# Shaping a minibinder for an acylphosphatase

The target is an acylphosphatase from Nitrososphaeria.

Target sequence: MNDLDWNKDGQIKVRVHIIVKGKVQGVYFRQNAQRVCNGYGVTGWVRNMEDGSVETILEGDKNSVEDAISWFKVGPPSAHVEKIELRYDRYSGEFQDFKINY

Starting binder sequence: DDSAVHDLFYFIKENAPDDVEVYLIITGGKQTLEVRRKDGTSVKLNSKELKKIIDKLESLKDDDEKKEYLSSIFTMIMKKLEKKKKKKNQ

Predicted starting complex, target first:
């Protein structure tokens, strides 16, 4: 394991909990979120909430997660994002991919 | 930029009691901060207040000055939150 050099200058790892509100269900939001997050190397999950919102957890390096957040502000073409609530959490490293939870 | 927002949110999160959560709310490009407690009380900083705080943080170059300013903002927020708890309980 060649790991001694990385205890110095790792990228900042972040975890963000996001609630997305607006016309965001029934518009392929979750499927597009998975594609986008996979493209950025962001892990976590996304799901539909009973109140019509979309909930997601994002983990990854700070810049990749910020790029994903920028996408979540807009969503796919058929969506209309009215409001986002973001909470920064402690990074856990628990996710291996980005998946849709039903 | 977003670094100062991160510093503010992280400072509040690290210093607040476990029953307090801090949210960044983005509506139409405007940002607000909301601090919520499990008992249902909350405090909101509107977009003008938050922008002033962020601009001040970005202007400070000394880490000790940044920490002092962040501590003052934290204290102000928690004082407001405590006032709301007292009114709710009376």
């Amino acid at each position: 394991m060649n790991d001694l050099d990385w205890n110095k200058d790792g990228q900042i790892k972040v975890r963000v909990h996001i609630i997305v509100k607006g016309k965001v269900q029934g518009v392929y939001f979750r499927q597009n979120a998975q594609r986008v997050c996979n493209g950025y190397g962001v892990t976590g999950w996304v799901r539909n909430m009973e109140d019509g919102s979309v909930e997601t957890i994002l983990e990854g390096d700070k810049n990749s997660v910020e790029d994903a957040i920028s996408w979540f502000k807009v969503g796919p073409p058929s969506a209309h994002v009215e409001k986002i609530e973001l909470r920064y959490d402690r990074y856990s490293g628990e996710f291996q991919d980005f998946k849709i939870n039903y | 930029d977003d670094s100062a927002v991160h510093d503010l949110f992280y400072f509040i999160k690290e210093n607040a009691p476990d029953d307090v959560e801090v949210y960044l709310i983005i509506t139409g490009g405007k940002q607000t901060l909301e601090v919520r407690r499990k008992d249902g009380t909350s405090v909101k900083l509107n977009s003008k207040e938050l922008k002033k705080i962020i601009d001040k943080l970005e202007s400070l170059k000394d880490d000790d000055e940044k920490k002092e300013y962040l501590s003052s903002i934290f204290t102000m927020i928690m004082k407001k939150l405590e006032k709301k708890k007292k009114k709710k309980n009376q």

All structures and outcomes described here are computed, and none has been measured.

## The binder's first strand

Does E21V help, where the binder's glutamate lies against target R87 in strand 1? The variant comes out level in the prediction with the template, the best design so far, which for now is the starting binder. Valine still touches R87, and binder H6 and K13 pick up target K62 and D89. The acidic group seems dispensable.

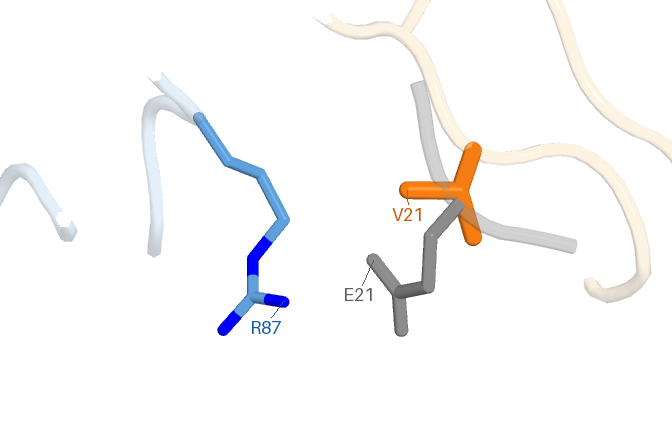
E21V beside target R87, with the old side chain in gray, the new one in orange and the target in blue. Each close-up shows one of several predicted models, with close polar atoms joined by dashes; the text goes by what most predictions agree on, which may be fewer bonds.

What about E21H, which puts a ring in place of the glutamate touching R87? The prediction is essentially unchanged. Histidine makes no lasting contact with the target, suggesting that this side chain contributes little.

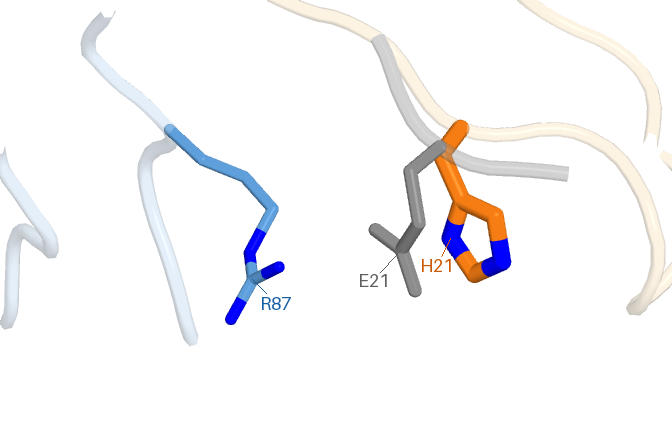
E21H with target R87.

And if E21K reverses the charge next to R87? Again the result is a draw. Lysine rests against the arginine, while binder F9 gains target L86 and R87, and binder Y10 gains target Y88. Position 21 appears tolerant, and the template keeps its glutamate.

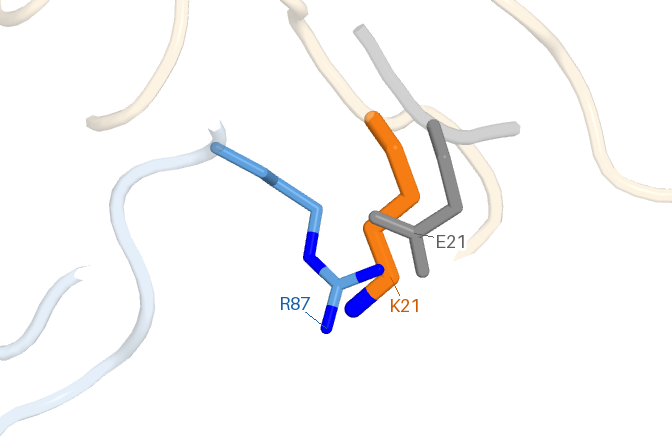
E21K with target R87.

What happens when E14K, L24I and I26L are made together? In helix 1, binder E14 forms a salt bridge with target R90. In the strand, L24 and I26 hydrogen-bond to the backbones of target L86 and I84. Both touch L86, and I26 also reaches target K73.

This variant ties with the template and is not kept. The binder repositions and K14 loses the salt bridge, but both backbone bonds survive. I24 now leans on target Y88, and L26 adds side-chain contact with I84. Gains may offset losses, though the mutations cannot be judged separately.

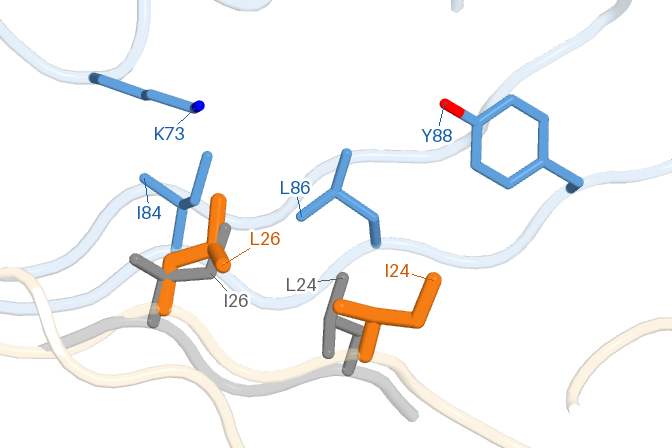
I26L and L24I among target K73, I84, L86 and Y88.

Does V22L matter, when the binder's valine only grazes target L86 and R87? It comes out ahead in the prediction, and L22 enters the template. Residue 22 now makes a backbone hydrogen bond with target Y88, extending the pairing between the two strands. Since the bond uses main-chain atoms, leucine probably acts indirectly, through how the strand sits.

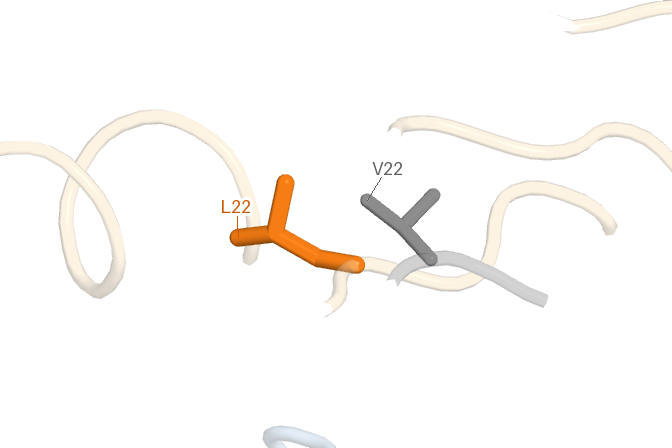
V22L, with no target residue near enough to be drawn.

How does L22D fare at this residue, whose backbone is bonded to Y88? The variant falls behind. The bond disappears and aspartate merely brushes target R87. As the binder moves, its H6 loses target E66 and Y88, and its Y10 loses target V14. Binder K13 gains a salt bridge to target D89 but nears R87, and binder D2 nears target E66, both pairings of like charge. Aspartate is a poor strand former, which may unsettle this edge.

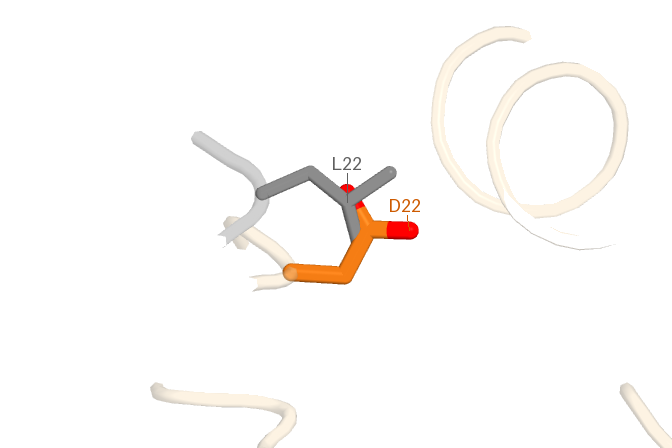
L22D, with no target residue within drawing range.

## Around target Y88

What does F9W do in helix 1, where the binder's phenylalanine sits against target Y88? It comes out neither ahead nor behind, so F9 stays. Tryptophan hydrogen-bonds to the Y88 backbone and reaches target D89 and R90. The binder also shifts, giving up the same H6 and Y10 contacts as with L22D, while its D2 and S3 find target E66 and H6 finds V14. The bigger ring seems to trade some contacts for others.

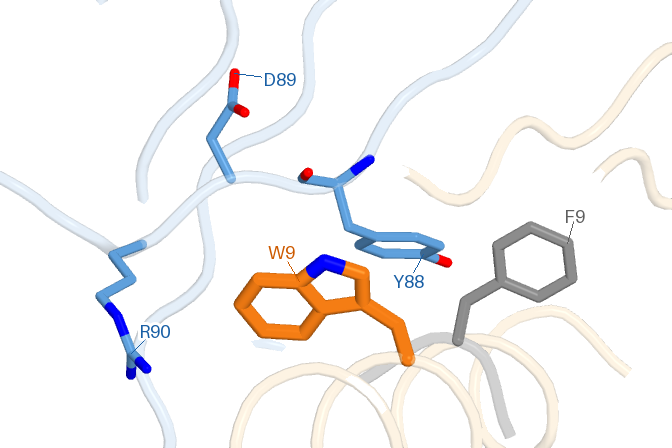
F9W with target Y88, D89 and R90.

How about L24F, at a binder residue that holds target L86 through a backbone hydrogen bond? The prediction puts it behind the template. Phenylalanine keeps the bond and touches both L86 and Y88, and binder Y23 gains a hydrogen bond to target R87. But the binder is displaced, and H6 and Y10 lose those same contacts again. The ring may be too bulky here, although F9W survived similar losses, so they cannot be the whole explanation.

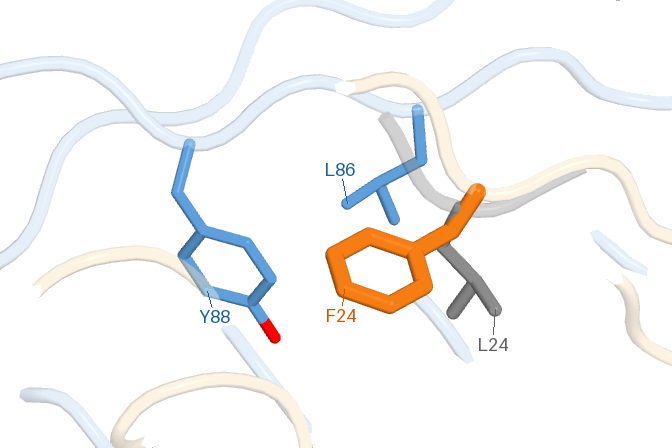
L24F with target L86 and Y88.

## The patch near target W6, K62 and E66

Is anything changed by D63E, in the binder's third helix, where aspartate just skims target W6? The variant comes out even and is set aside. Glutamate finds no stable partner, so a marginal contact apparently goes at little cost.

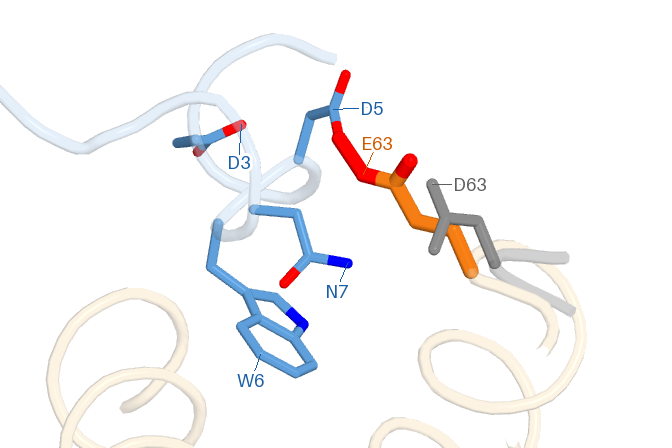
D63E near target D3, D5, W6 and N7.

What of D7S, given that binder D7 forms a salt bridge with target K62 but also lies near the negative charge of E66? Serine comes out behind in the prediction. It makes only glancing contact with target W6 and K62. The salt bridge is probably worth more than relief from the neighboring acid.

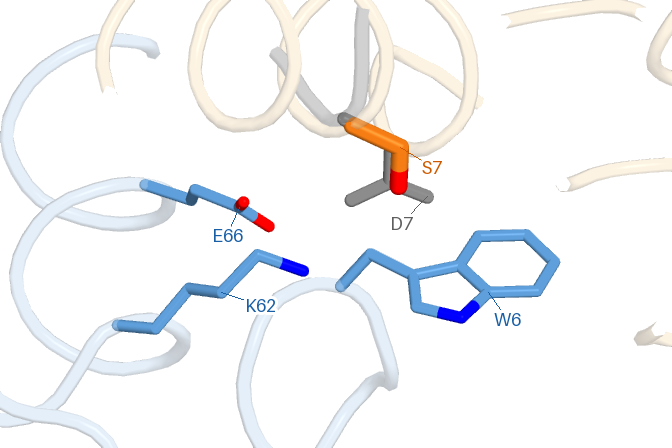
D7S with target W6, K62 and E66.

How does H6N turn out, when the binder's histidine rests on target E66 and I69 and hydrogen-bonds to Y88? This variant trails the template. Asparagine touches only target K62. Although it can form hydrogen bonds, it likely lacks the reach and flat surface to bridge the target's helix and strand.

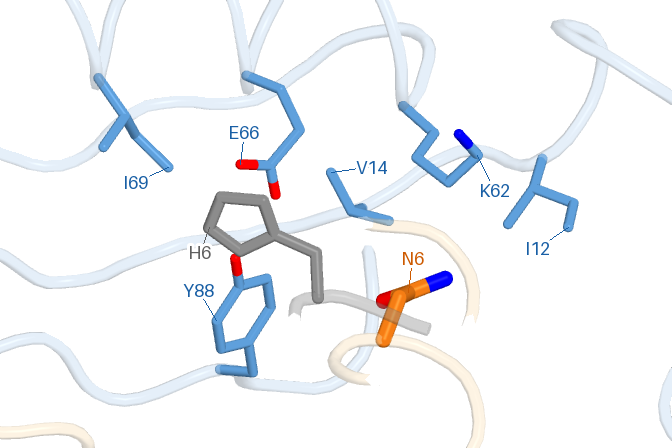
H6N among target I12, V14, K62, E66, I69 and Y88.

What follows from combining D7M, K13V and D63K? Binder D7 pairs with target K62, K13 in helix 1 touches target D89, and D63 is at the fringe of target W6.

The combination comes out behind. Neither M7 nor K63 holds on to the target, and binder H6 loses its bond to Y88, although V13 touches Y88 and D89 and binder E21 meets R87. Losing the K62 salt bridge is a plausible cause, in line with D7S, but no single mutation can be blamed.

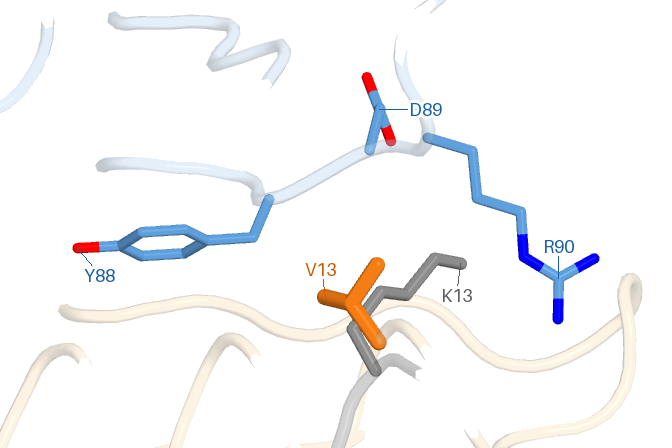
K13V with target Y88, D89 and R90.

## Helix 1 and its neighbors

What does F9M bring, with a flexible chain replacing the binder's ring against target Y88? It comes out far ahead in the prediction, and M9 joins L22 in the template. Methionine keeps the Y88 contact, and binder K13 gains a hydrogen bond to target R90 involving the backbone. A slimmer side chain may let the helix settle better than either aromatic residue does, but the contacts alone hardly explain so large a gain.

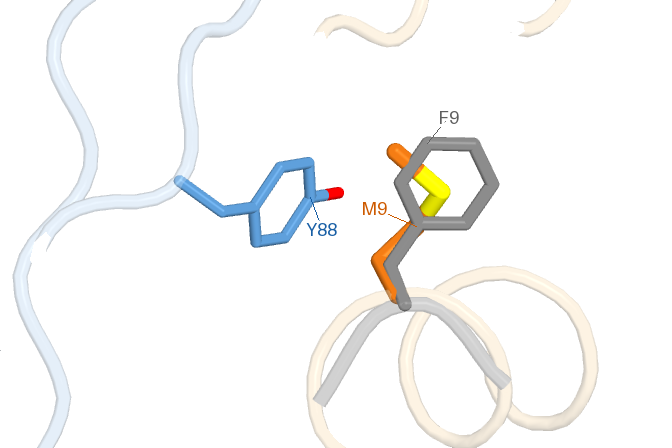
F9M with target Y88.

Where do S3A, H6F and L22Y lead together? Binder S3 is only just in reach of target E66, H6 touches E66 and I69 and bonds to Y88, and L22 pairs with the Y88 backbone.

They leave the variant behind the template. A3 has no lasting contact, F6 keeps E66 and I69 but cannot make histidine's hydrogen bond, and Y22 loses the backbone pairing. Binder K13 and D18 also lose their bonds to target R90, and I26 parts from target L86. Binder Y10 and L24 gain target I12 and L86, evidently not enough. The weakened hold on Y88 and R90 is a likely cause, with each mutation's share unknown.

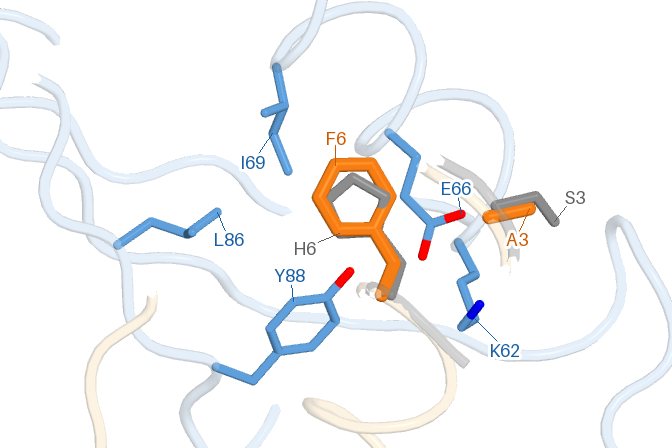
H6F and S3A with target K62, E66, I69, L86 and Y88.

And what of L22V, I25R and D63Y in one variant? Binder L22 has its backbone bond to Y88, I25 in strand 1 lies against target K83 and E85, and D63 now has no regular partner.

This set comes out ahead, and all three mutations pass into the template. R25 forms a salt bridge with E85, and Y63 rests on target W6. V22 keeps the Y88 bond, so that bond does not require leucine. Binder M9 gains target L86 and Y10 gains W6 and I12, while I26 loses side-chain contact with target I84 and L86. The charge pair and the aromatic contact both make chemical sense, but neither is tested alone.

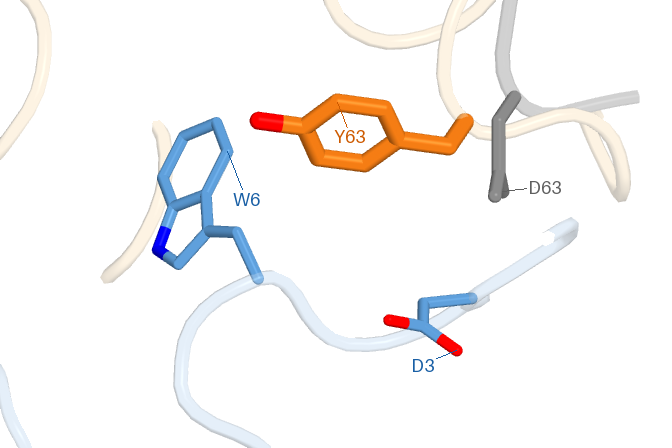
D63Y with target D3 and W6.

Does Y63F make a difference, taking the hydroxyl off the binder ring that touches target W6? The prediction barely moves, and Y63 remains. Phenylalanine meets W6 too, suggesting that the ring is enough for this contact.

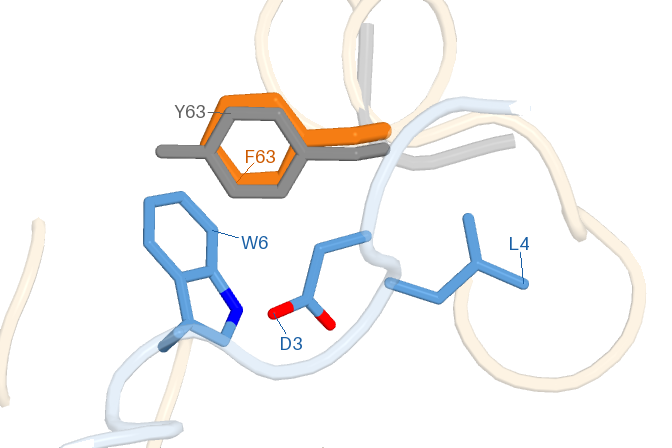
Y63F with target D3, L4 and W6.

What is the effect of Y10K, where the binder's tyrosine in helix 1 sits among target W6, I12, V14, K62 and Y88? The variant lands far behind. Lysine retains only I12 and V14. Binder K13 lets go of Y88 and D89, V22 loses its backbone bond, and E21 drifts near the like charge of target D89. A thin, charged chain probably cannot fill a largely nonpolar site that already has a lysine beside it.

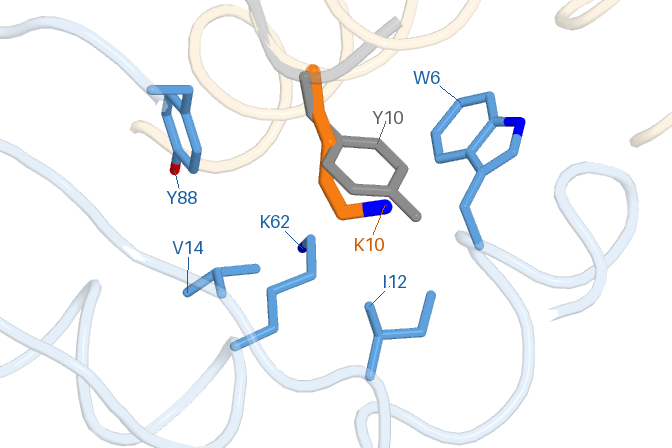
Y10K among target W6, I12, V14, K62 and Y88.

How does M9R do, in place of the binder methionine lying against target L86 and Y88? It comes out behind by a wide margin. Arginine only brushes target V16, I69, L86, R87 and Y88. Binder H6 and V22 lose their bonds to Y88, K13 loses D89, and R25 approaches the positive charge of target K83. Binder L24 and I26 regain L86 and I84, without rescuing the result. A charge seems poorly suited to this greasy surface, where phenylalanine, tryptophan and methionine all fit.

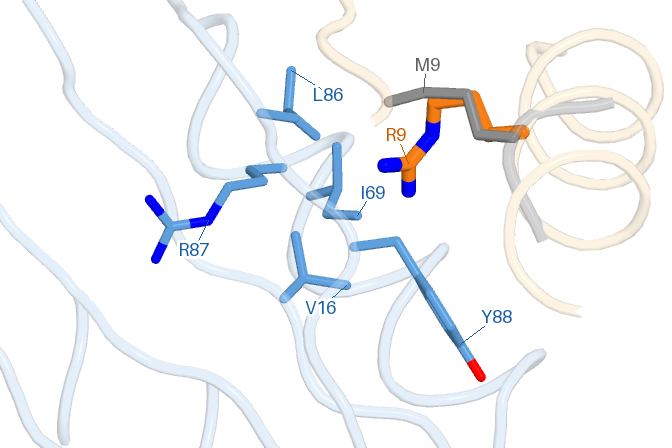
M9R among target V16, I69, L86, R87 and Y88.

## The interface as a whole

The best design carries F9M, I25R and D63Y, with position 22 back at valine. It comes out far ahead of the starting binder, and its interface is predicted with confidence.

Final binder sequence: DDSAVHDLMYFIKENAPDDVEVYLRITGGKQTLEVRRKDGTSVKLNSKELKKIIDKLESLKDYDEKKEYLSSIFTMIMKKLEKKKKKKNQ

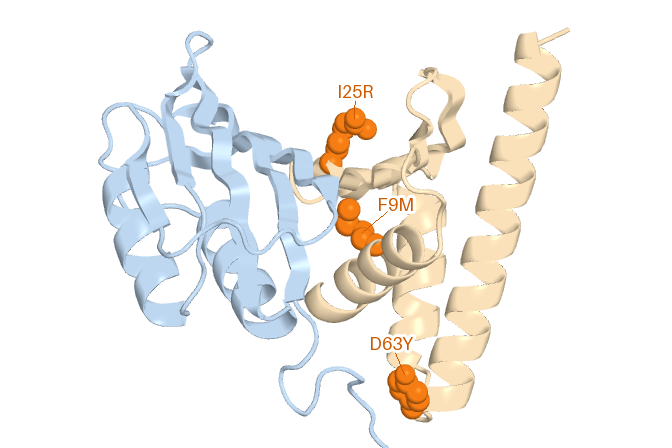
The final complex, with the target in pale blue, the binder in pale orange and the side chains that differ from the start as orange spheres.

What does this target want from a binder? The predictions favor a strand that pairs with its exposed edge, through backbone bonds from binder 22, 24 and 26 to target Y88, L86 and I84. Medium-sized aliphatic residues suit these positions, while position 21 accepts varied chemistry.

Beside that strand, they favor a helix with histidine at 6 to link target E66, I69 and Y88, aspartate at 7 to pair with K62, flexible nonpolar methionine at 9 against L86 and Y88, and tyrosine at 10 to fill the site between W6, I12, V14 and Y88. Arginine at 25 facing target E85 and an aromatic ring at 63 facing W6 are favored as part of a combination. Binder K13, E14, A16 and D18 gather around target R90, though their separate value is unresolved.

Above all, the predictions argue against positive charges at 9 and 10. They also disfavor aspartate at 22, phenylalanine at 24, and replacements at 6 or 7 that give up the hydrogen bond to Y88 or the salt bridge to K62.